Recognition of a bacterial DUF3850 domain by a minibinder

A site built largely from β-strands poses a mixed chemical problem. Its backbone groups, hydrocarbon side chains and charges lie close together, and a partner that displaces water from them must compensate for the hydrogen bonds it breaks. Here the site belongs to a bacterial DUF3850 domain-containing protein, and the partner is an 83-residue minibinder.

Target sequence: MKTHILKVDKDLFPDLETGVKNFEVRLNDRDFKVHDYLILKEHCRETGKFTGNIARRIVRYILPGGQYGIEPGYVVLGLQ

Starting binder: GKYYFAIIYDDTDPDNENPFSVYDFTDDGEWSSGRFIASVKTFEEAIEVLRKYGVTEDYFDYINGSREEFPKNQYIQVEAPKV

The two are predicted to dock like this:
């Protein structure tokens, strides 16, 4: 089990925080595995700083890219 | 429910002199979210922050790692007892 620290734009973070958004689309530049933890840090691009809010999620599903219009090299992470 | 605190070591910003962050986590049974408390320079300083909330090392439950492995795991969650 690994923990991944990722930035999330503040425009998207509220839906993630409430659980309305329960997925992440990411370049697979990591070794994402089912049951890995994500620490998702809210980030403001205008200030270049983290806001101080975070969410913890667990990867429960991985959809490889190269299908359904998703760019090869990306993954869709289903979160719990 | 339960109340959690977390100590997170985040070295992704090389200009950050305070890589240890302390969070107050709420776990409502669906999603966990955290509110920032402080950034500090060392793990021992992070523990001192938690002492202000009545947490001592005796209450630590290293859910996602251990003190000996931290910061290698980059995440330690501390379960706070209800008083």
């Amino acid at each position: 089990m690994k923990t991944h620290i990722l930035k999330v734009d503040k425009d998207l973070f509220p839906d993630l925080e409430t659980g309305v958004k329960n997925f992440e689309v990411r370049l697979n530049d990591r070794d994402f595995k089912v049951h890995d933890y994500l620490i998702l840090k809210e980030h403001c691009r205008e200030t270049g700083k983290f806001t101080g809010n975070i969410a913890r999620r667990i990867v429960r599903y991985i959809l490889p890219g190269g299908q359904y219009g998703i760019e090869p090299g990306y993954v869709v992470l289903g979160l719990q | 429910g339960k109340y959690y605190f977390a100590i997170i070591y985040d070295d992704t910003d090389p200009d950050n002199e305070n890589p240890f962050s302390v969070y107050d986590f709420t776990d409502d049974g669906e999603w966990s979210s955290g509110r920032f408390i402080a950034s500090v320079k060392t793990f021992e300083e992070a523990i001192e922050v938690l002492r202000k909330y009545g947490v001592t090392e005796d209450y630590f439950d290293y859910i996602n790692g251990s003190r000996e492995e931290f910061p290698k795991n980059q995440y330690i969650q501390v379960e706070a007892p209800k008083v």

At the start, binder Ser32, Gly34 and Phe36 pair backbone to backbone with target Arg56, Ile54 and Gly52, while other binder residues meet target side chains including Ile5, Tyr37, Ile39 and Lys41. Each trial mutates the parent, the best design so far, and is compared with it. All structures and outcomes are computed, and none is confirmed by experiment.

Trial 1. Modeling suggests that, with I8Q and D10S, the binder loses affinity. In the parent, Ile8 rests against target Ile39, while Asp10 touches target Ile5 and forms a salt bridge with Lys41. The variant cannot be placed reliably, so its contacts are unknown. Losing either the nonpolar contact or the negative charge could be responsible, and the parent stays.

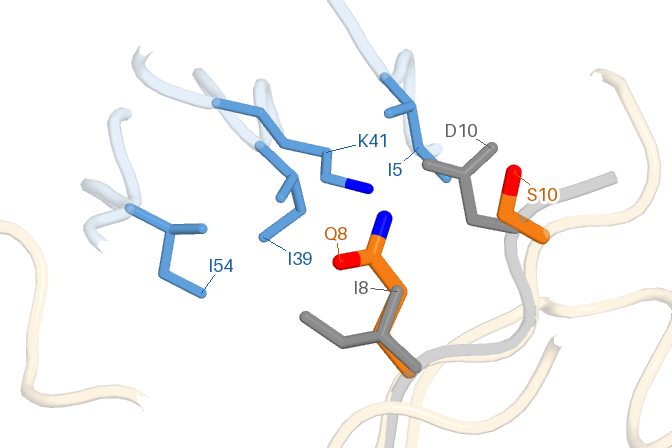
I8Q and D10S laid onto the parent's pose, with old side chains gray, new ones orange, and target Ile5, Ile39, Lys41 and Ile54 blue. These views use one predicted model apiece and draw its polar contacts as dashes; the discussion ignores those that don't recur across predictions.

Trial 2. Here is the prediction for S21E: binding is sharply up. Ser21, on the binder's second strand, has no lasting partner, whereas Glu21 forms a salt bridge with target Lys41. The longer, negatively charged side chain apparently reaches an ammonium group that serine cannot, outweighing some lost packing by binder Ser32 and Asn64. This variant becomes the parent.

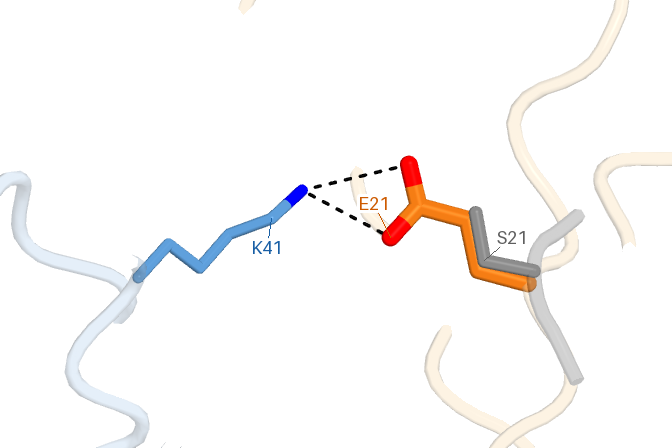
S21E beside target Lys41.

Trial 3. Benchmarked against the parent, the F25M variant ranks higher for predicted binding. Phe25, in a binder loop, lies against target Ile54 and Arg56. Met25 keeps the Ile54 contact, and binder Arg35 now settles against target Gly52. A flexible nonpolar chain may be easier to accommodate here than a rigid ring. The mutation is carried forward.

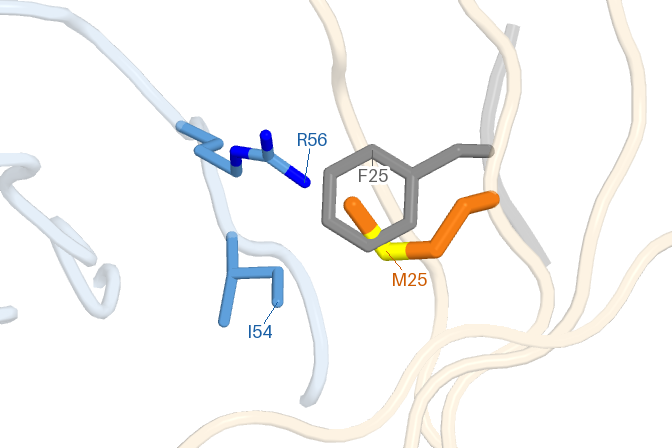
F25M with target Ile54 and Arg56.

Trial 4. As for R35Y, the binder is predicted to end up binding worse. Arg35, on its third strand, covers target Gly52 and hydrogen-bonds to Asn53 and the Thr51 backbone. Tyr35 touches Gly52 and Asn53 but makes neither bond. The missing guanidinium donors probably explain the decline, which new contacts by binder Tyr75 do not offset. Arg35 stays.

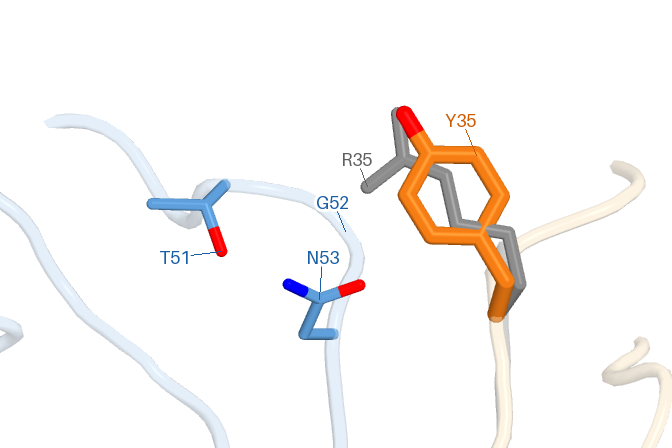
R35Y with target Thr51, Gly52 and Asn53.

Trial 5. Y23R is expected to leave the binder holding the target far less tightly. Tyr23, on the binder's second strand, leans on target Ile54, and the arginine variant yields no trustworthy arrangement of the complex. A charged group is plausibly a poor substitute for a ring against this hydrocarbon surface, especially near target Lys41. The mutation is dropped.

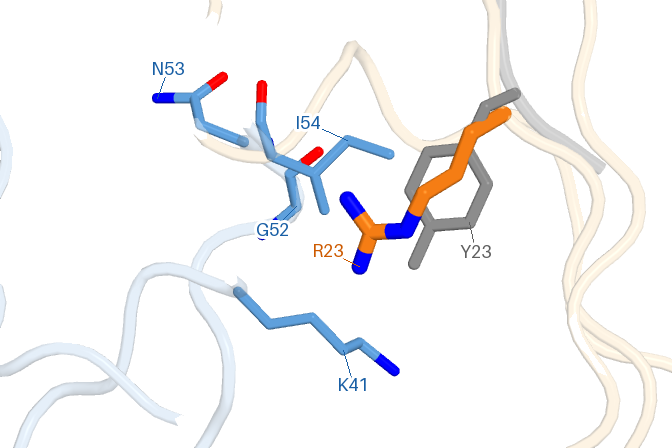
Y23R laid onto the parent's pose, with target Lys41, Gly52, Asn53 and Ile54.

Trial 6. With D27K and W31F, the binder's predicted engagement with the target intensifies. Both positions lie in a binder loop, and neither Asp27 nor Lys27 has a steady partner. Trp31 contacts target Thr18, Gly19 and Arg57, whereas Phe31 only grazes Arg56. Elsewhere, binder Asn73 and Tyr75 gain packing against target Lys2 and Tyr37, and binder Gln77 hydrogen-bonds to target Arg56. The benefit may be indirect and cannot be assigned to either mutation alone. Both enter the parent.

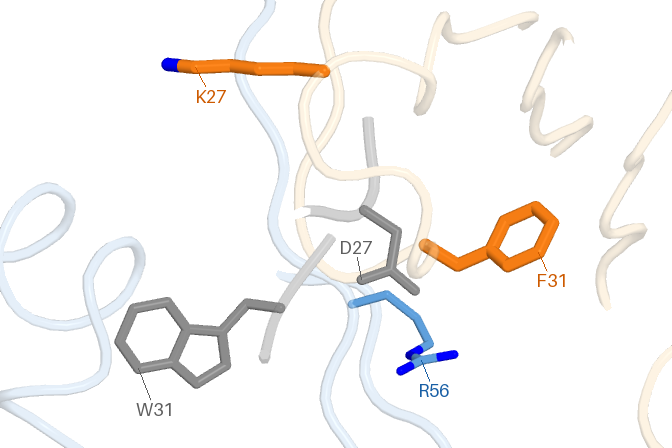
W31F and D27K with target Arg56, the old binder laid onto the new pose.

Trial 7. Modeling suggests that S33Y and Y75S together cost the binder affinity. Position 33, on its third strand, only brushes target Glu17, Ile54 and Ala55 with either side chain. Binder loop residue Tyr75 spans target Thr3, Tyr37, Ile39 and Arg56, and Ser75 keeps none of these contacts. The pose shifts, exchanging other contacts as well. Loss of the ring is the likelier cause, although it is not tested alone. Neither mutation is kept.

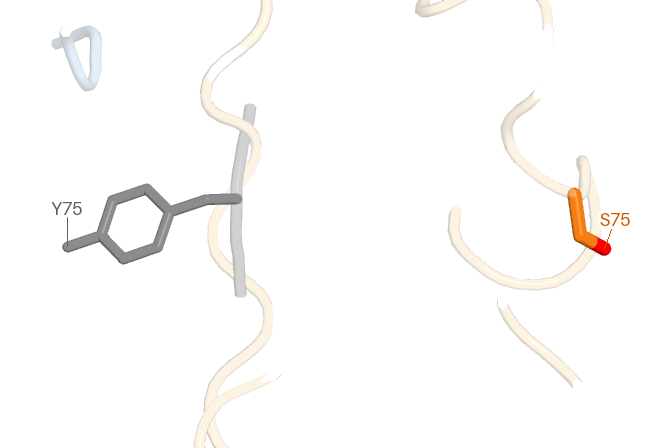
Y75S, the old binder laid onto the new pose, with no target residue near enough to draw.

Trial 8. For R35P with I63T, the computed verdict is that binding is sharply down. Binder Pro35 barely reaches target Gly52 and Asn53 and lacks the arginine's hydrogen bonds, while loop position 63 still meets target Tyr37 as threonine. Proline also has no amide hydrogen and tends to distort strands, making it the stronger suspect, though Thr63 may contribute. The parent is unchanged.

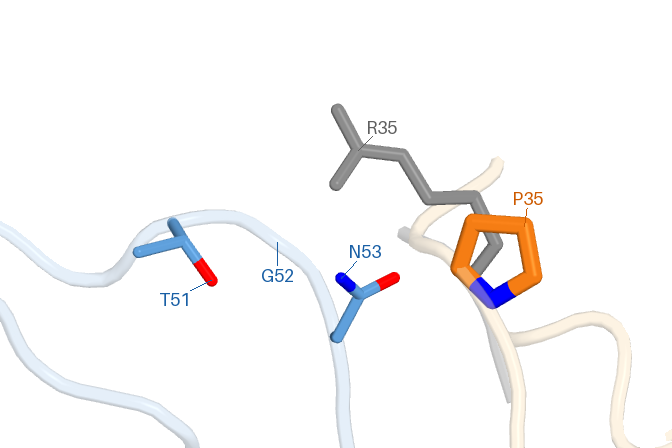
R35P with target Thr51, Gly52 and Asn53.

Trial 9. Set against the parent, the variant carrying I8F and D10R ranks far lower for predicted binding. On the binder's first strand, Phe8 extends the contact with target Ile39 to Ile5 and Lys41. In the following loop, however, Arg10 puts a positive charge beside Lys41, where Asp10 makes a salt bridge. Repulsion is a reasonable explanation, although crowding by the ring is not excluded. Both mutations are discarded.

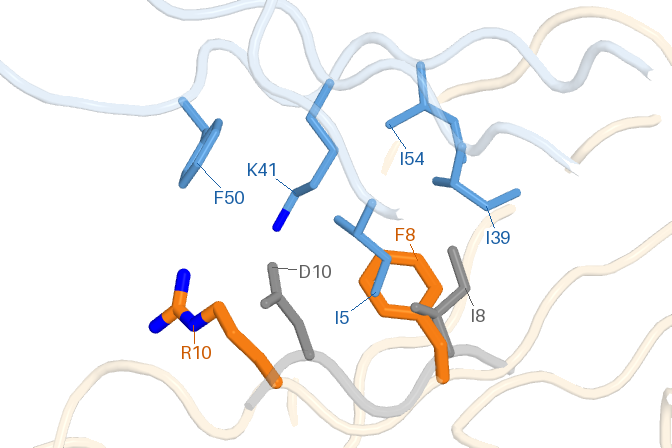
I8F and D10R among target Ile5, Ile39, Lys41, Phe50 and Ile54.

Trial 10. As for I8L, the modeled binder ends up binding about as well as before. Leu8 preserves the first strand's contact with target Ile39 and adds Ile5. This nonpolar patch seems to accept either branching pattern, and with no clear gain the parent keeps Ile8.

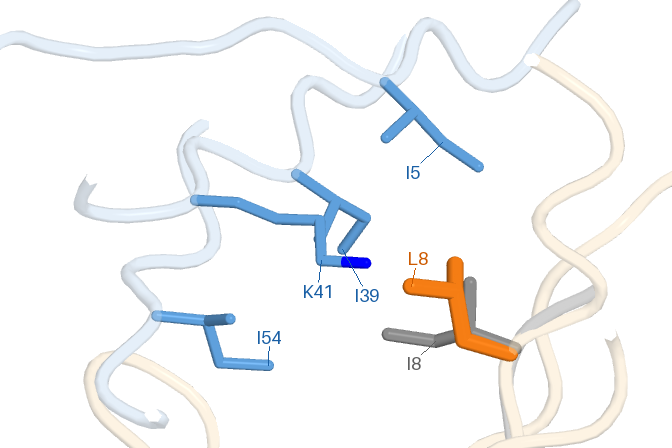
I8L with target Ile5, Ile39, Lys41 and Ile54.

Trial 11. By prediction, I63L leaves the binder holding the target about as tightly. Either isomer at this loop position lies against target Tyr37, presumably offering the ring a similar hydrocarbon surface. Binder Asn73 loses its packing against target Lys2 without evident cost. Ile63 remains.

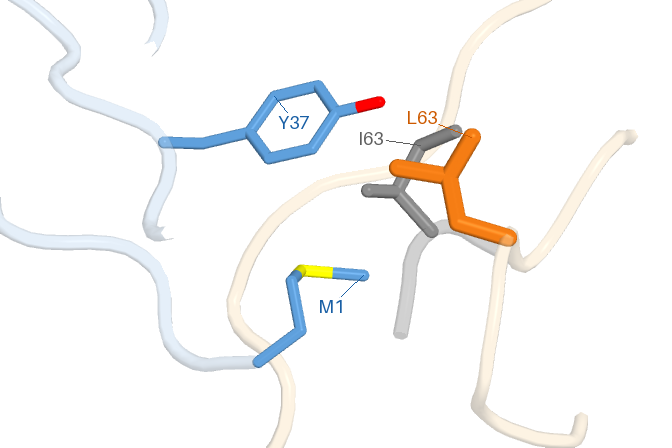
I63L with target Met1 and Tyr37.

Trial 12. The G34R variant's computed engagement with the target fades severely. Gly34, on the binder's third strand, makes a backbone hydrogen bond with target Ile54, and no dependable pose emerges once arginine replaces it. Glycine's lack of a side chain probably lets the strands approach closely, leaving little room for a long, charged group. Gly34 is retained.

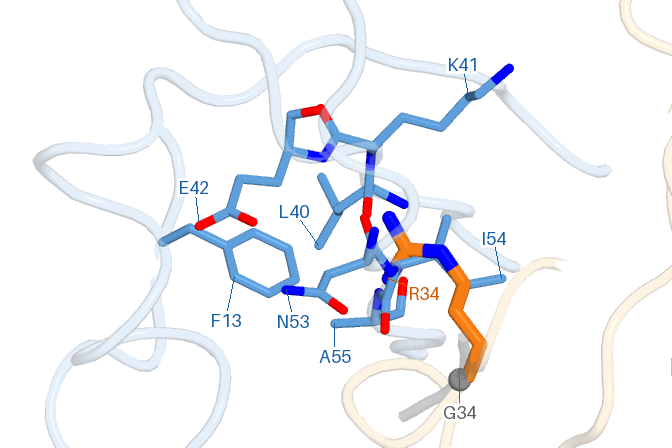
G34R laid onto the parent's pose, among target Phe13, Leu40, Lys41, Glu42, Asn53, Ile54 and Ala55.

Trial 13. Modeling suggests that, with Y9F, the binder roughly retains its affinity. Both tyrosine and phenylalanine at this first-strand position only skim target Ile5, so the hydroxyl appears to contribute little to recognition. The parent stays.

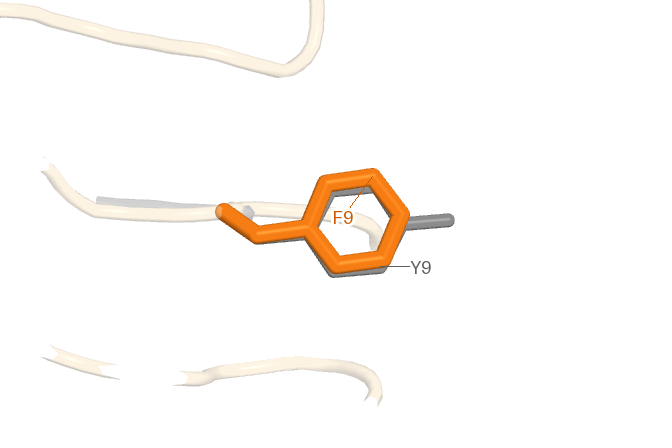
Y9F, with no target residue close enough to show.

Trial 14. The prediction for F36H with Q74H is that binding is essentially flat. On the binder's third strand, His36 keeps the packing and backbone hydrogen bond that Phe36 makes with target Gly52, as suits an interaction that relies on the main chain. In a binder loop, His74 meets target Thr3 more fully than Gln74 does, and binder Asn64 gains hydrogen bonds to target Lys2 and Thr3. These additions bring no net advantage, and neither mutation is adopted.

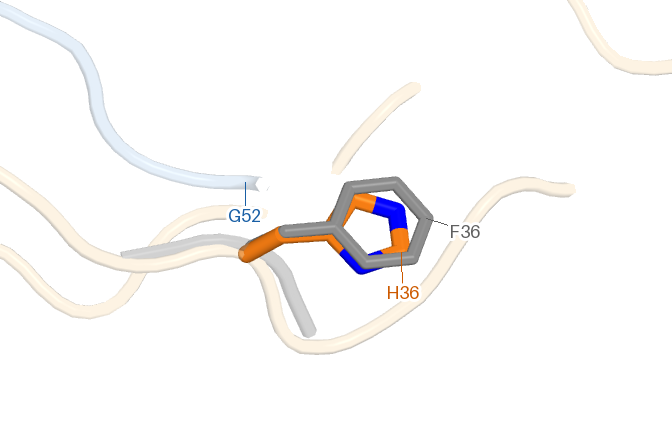
F36H beside target Gly52.

Trial 15. Compared with the parent, the S32M variant ranks about equally for predicted binding. This binder loop position keeps its backbone pairing with target Arg56, while trading a hydrogen bond to Arg57 for packing against Arg56. Binder Phe31 also gains contacts. The changes may simply balance, and Ser32 stays.

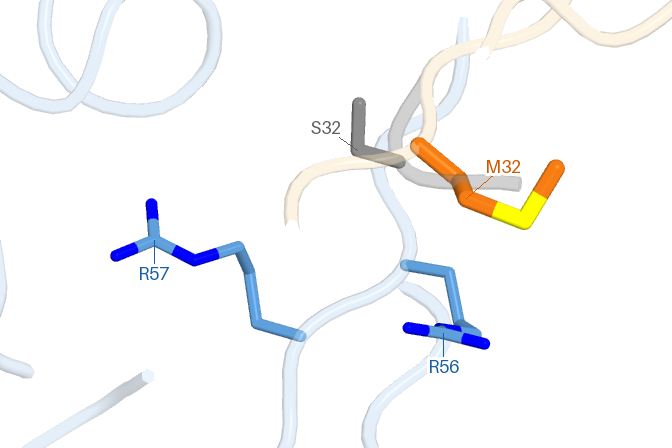
S32M with target Arg56 and Arg57.

Trial 16. As for Y9M, the binder is expected to bind much as before. Met9, like Tyr9, makes only glancing contact with target Ile5. Taken with Y9F, this suggests that the interface needs neither a hydroxyl nor a ring at this first-strand position. The parent is unchanged.

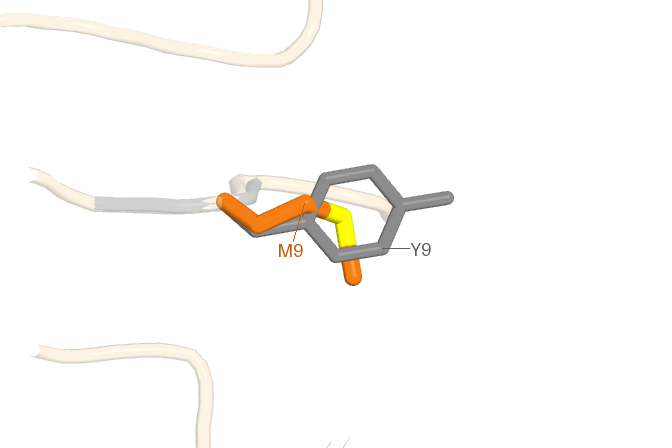
Y9M, with no target residue within drawing distance.

Trial 17. M25Y is predicted to leave the binder holding the target less tightly. In the current parent, loop residue Met25 only grazes target Ile54 and Arg56. Tyr25 presses against Ile54, but binder Ile8 loses its contact with target Ile39. Since phenylalanine also ranks below methionine, a ring here may gain local contact at the expense of the wider fit. Met25 is kept.

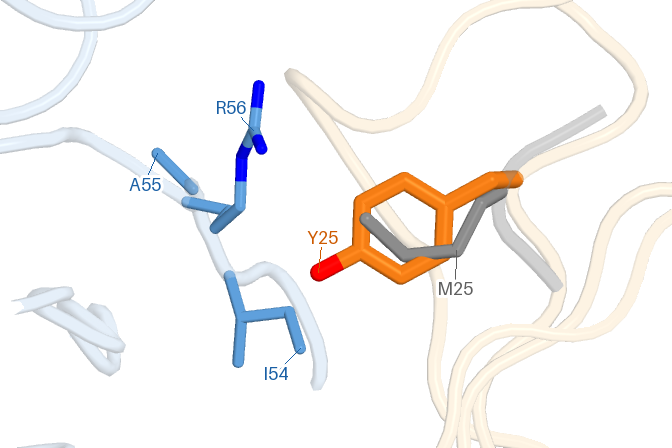
M25Y with target Ile54, Ala55 and Arg56.

Trial 18. With E21P and Y75A, modeled engagement with the target falls steeply. Binder Pro21 gives up the salt bridge to target Lys41 and may disturb the second strand. Binder Ala75 scarcely reaches target Thr3, whereas tyrosine covers it along with Tyr37, Ile39 and Arg56. Either loss could matter, and their shares cannot be separated. Neither mutation is retained.

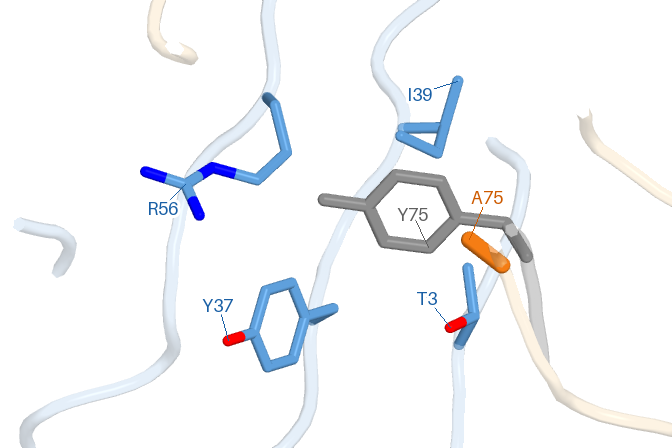
Y75A with target Thr3, Tyr37, Ile39 and Arg56.

The best design overall is the variant from trial 6, which carries S21E, F25M, D27K and W31F. It ranks far above the start for predicted binding, and its interface is modeled with confidence.

Final binder: GKYYFAIIYDDTDPDNENPFEVYDMTKDGEFSSGRFIASVKTFEEAIEVLRKYGVTEDYFDYINGSREEFPKNQYIQVEAPKV

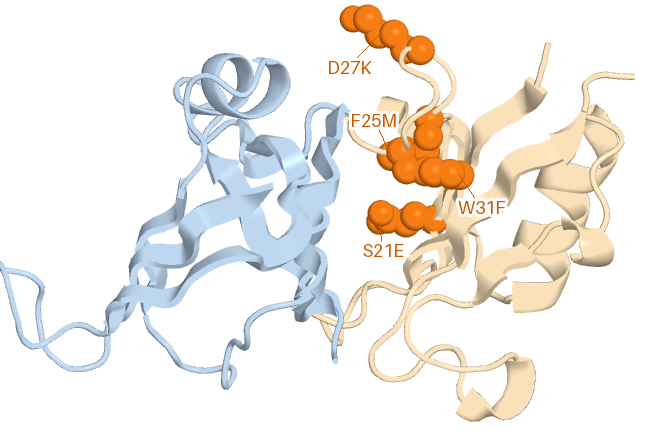
The final complex, with the target pale blue, the binder pale orange and the side chains that differ from the start as orange spheres.

The predictions favor a binder that pairs its backbone at positions 32, 34 and 36 with the target segment from Gly52 to Arg56. Within that pairing they favor glycine at 34, probably for close approach, and arginine at 35 for hydrogen bonds to target Thr51 and Asn53. Target Lys41 is best met by carboxylates, with direct support for binder Glu21 and support only from paired mutations for Asp10.

The favored packing places binder Tyr23 against target Ile54, with flexible methionine at 25 and either isoleucine or leucine at 8 and 63, facing target Ile39 and Tyr37 respectively. A large ring at binder position 75 appears valuable, although its removal is never tested alone, and Lys27 and Phe31 are supported only as a pair. Binder positions 9, 32, 36 and 74 tolerate the replacements tried, and extra contacts do not by themselves raise predicted affinity. The predictions argue against arginine at 23 or 34, an aromatic ring at 25 and tyrosine at 35. Less directly, they also disfavor positive charge at 10, small side chains at 75 and proline in the strands that meet the target.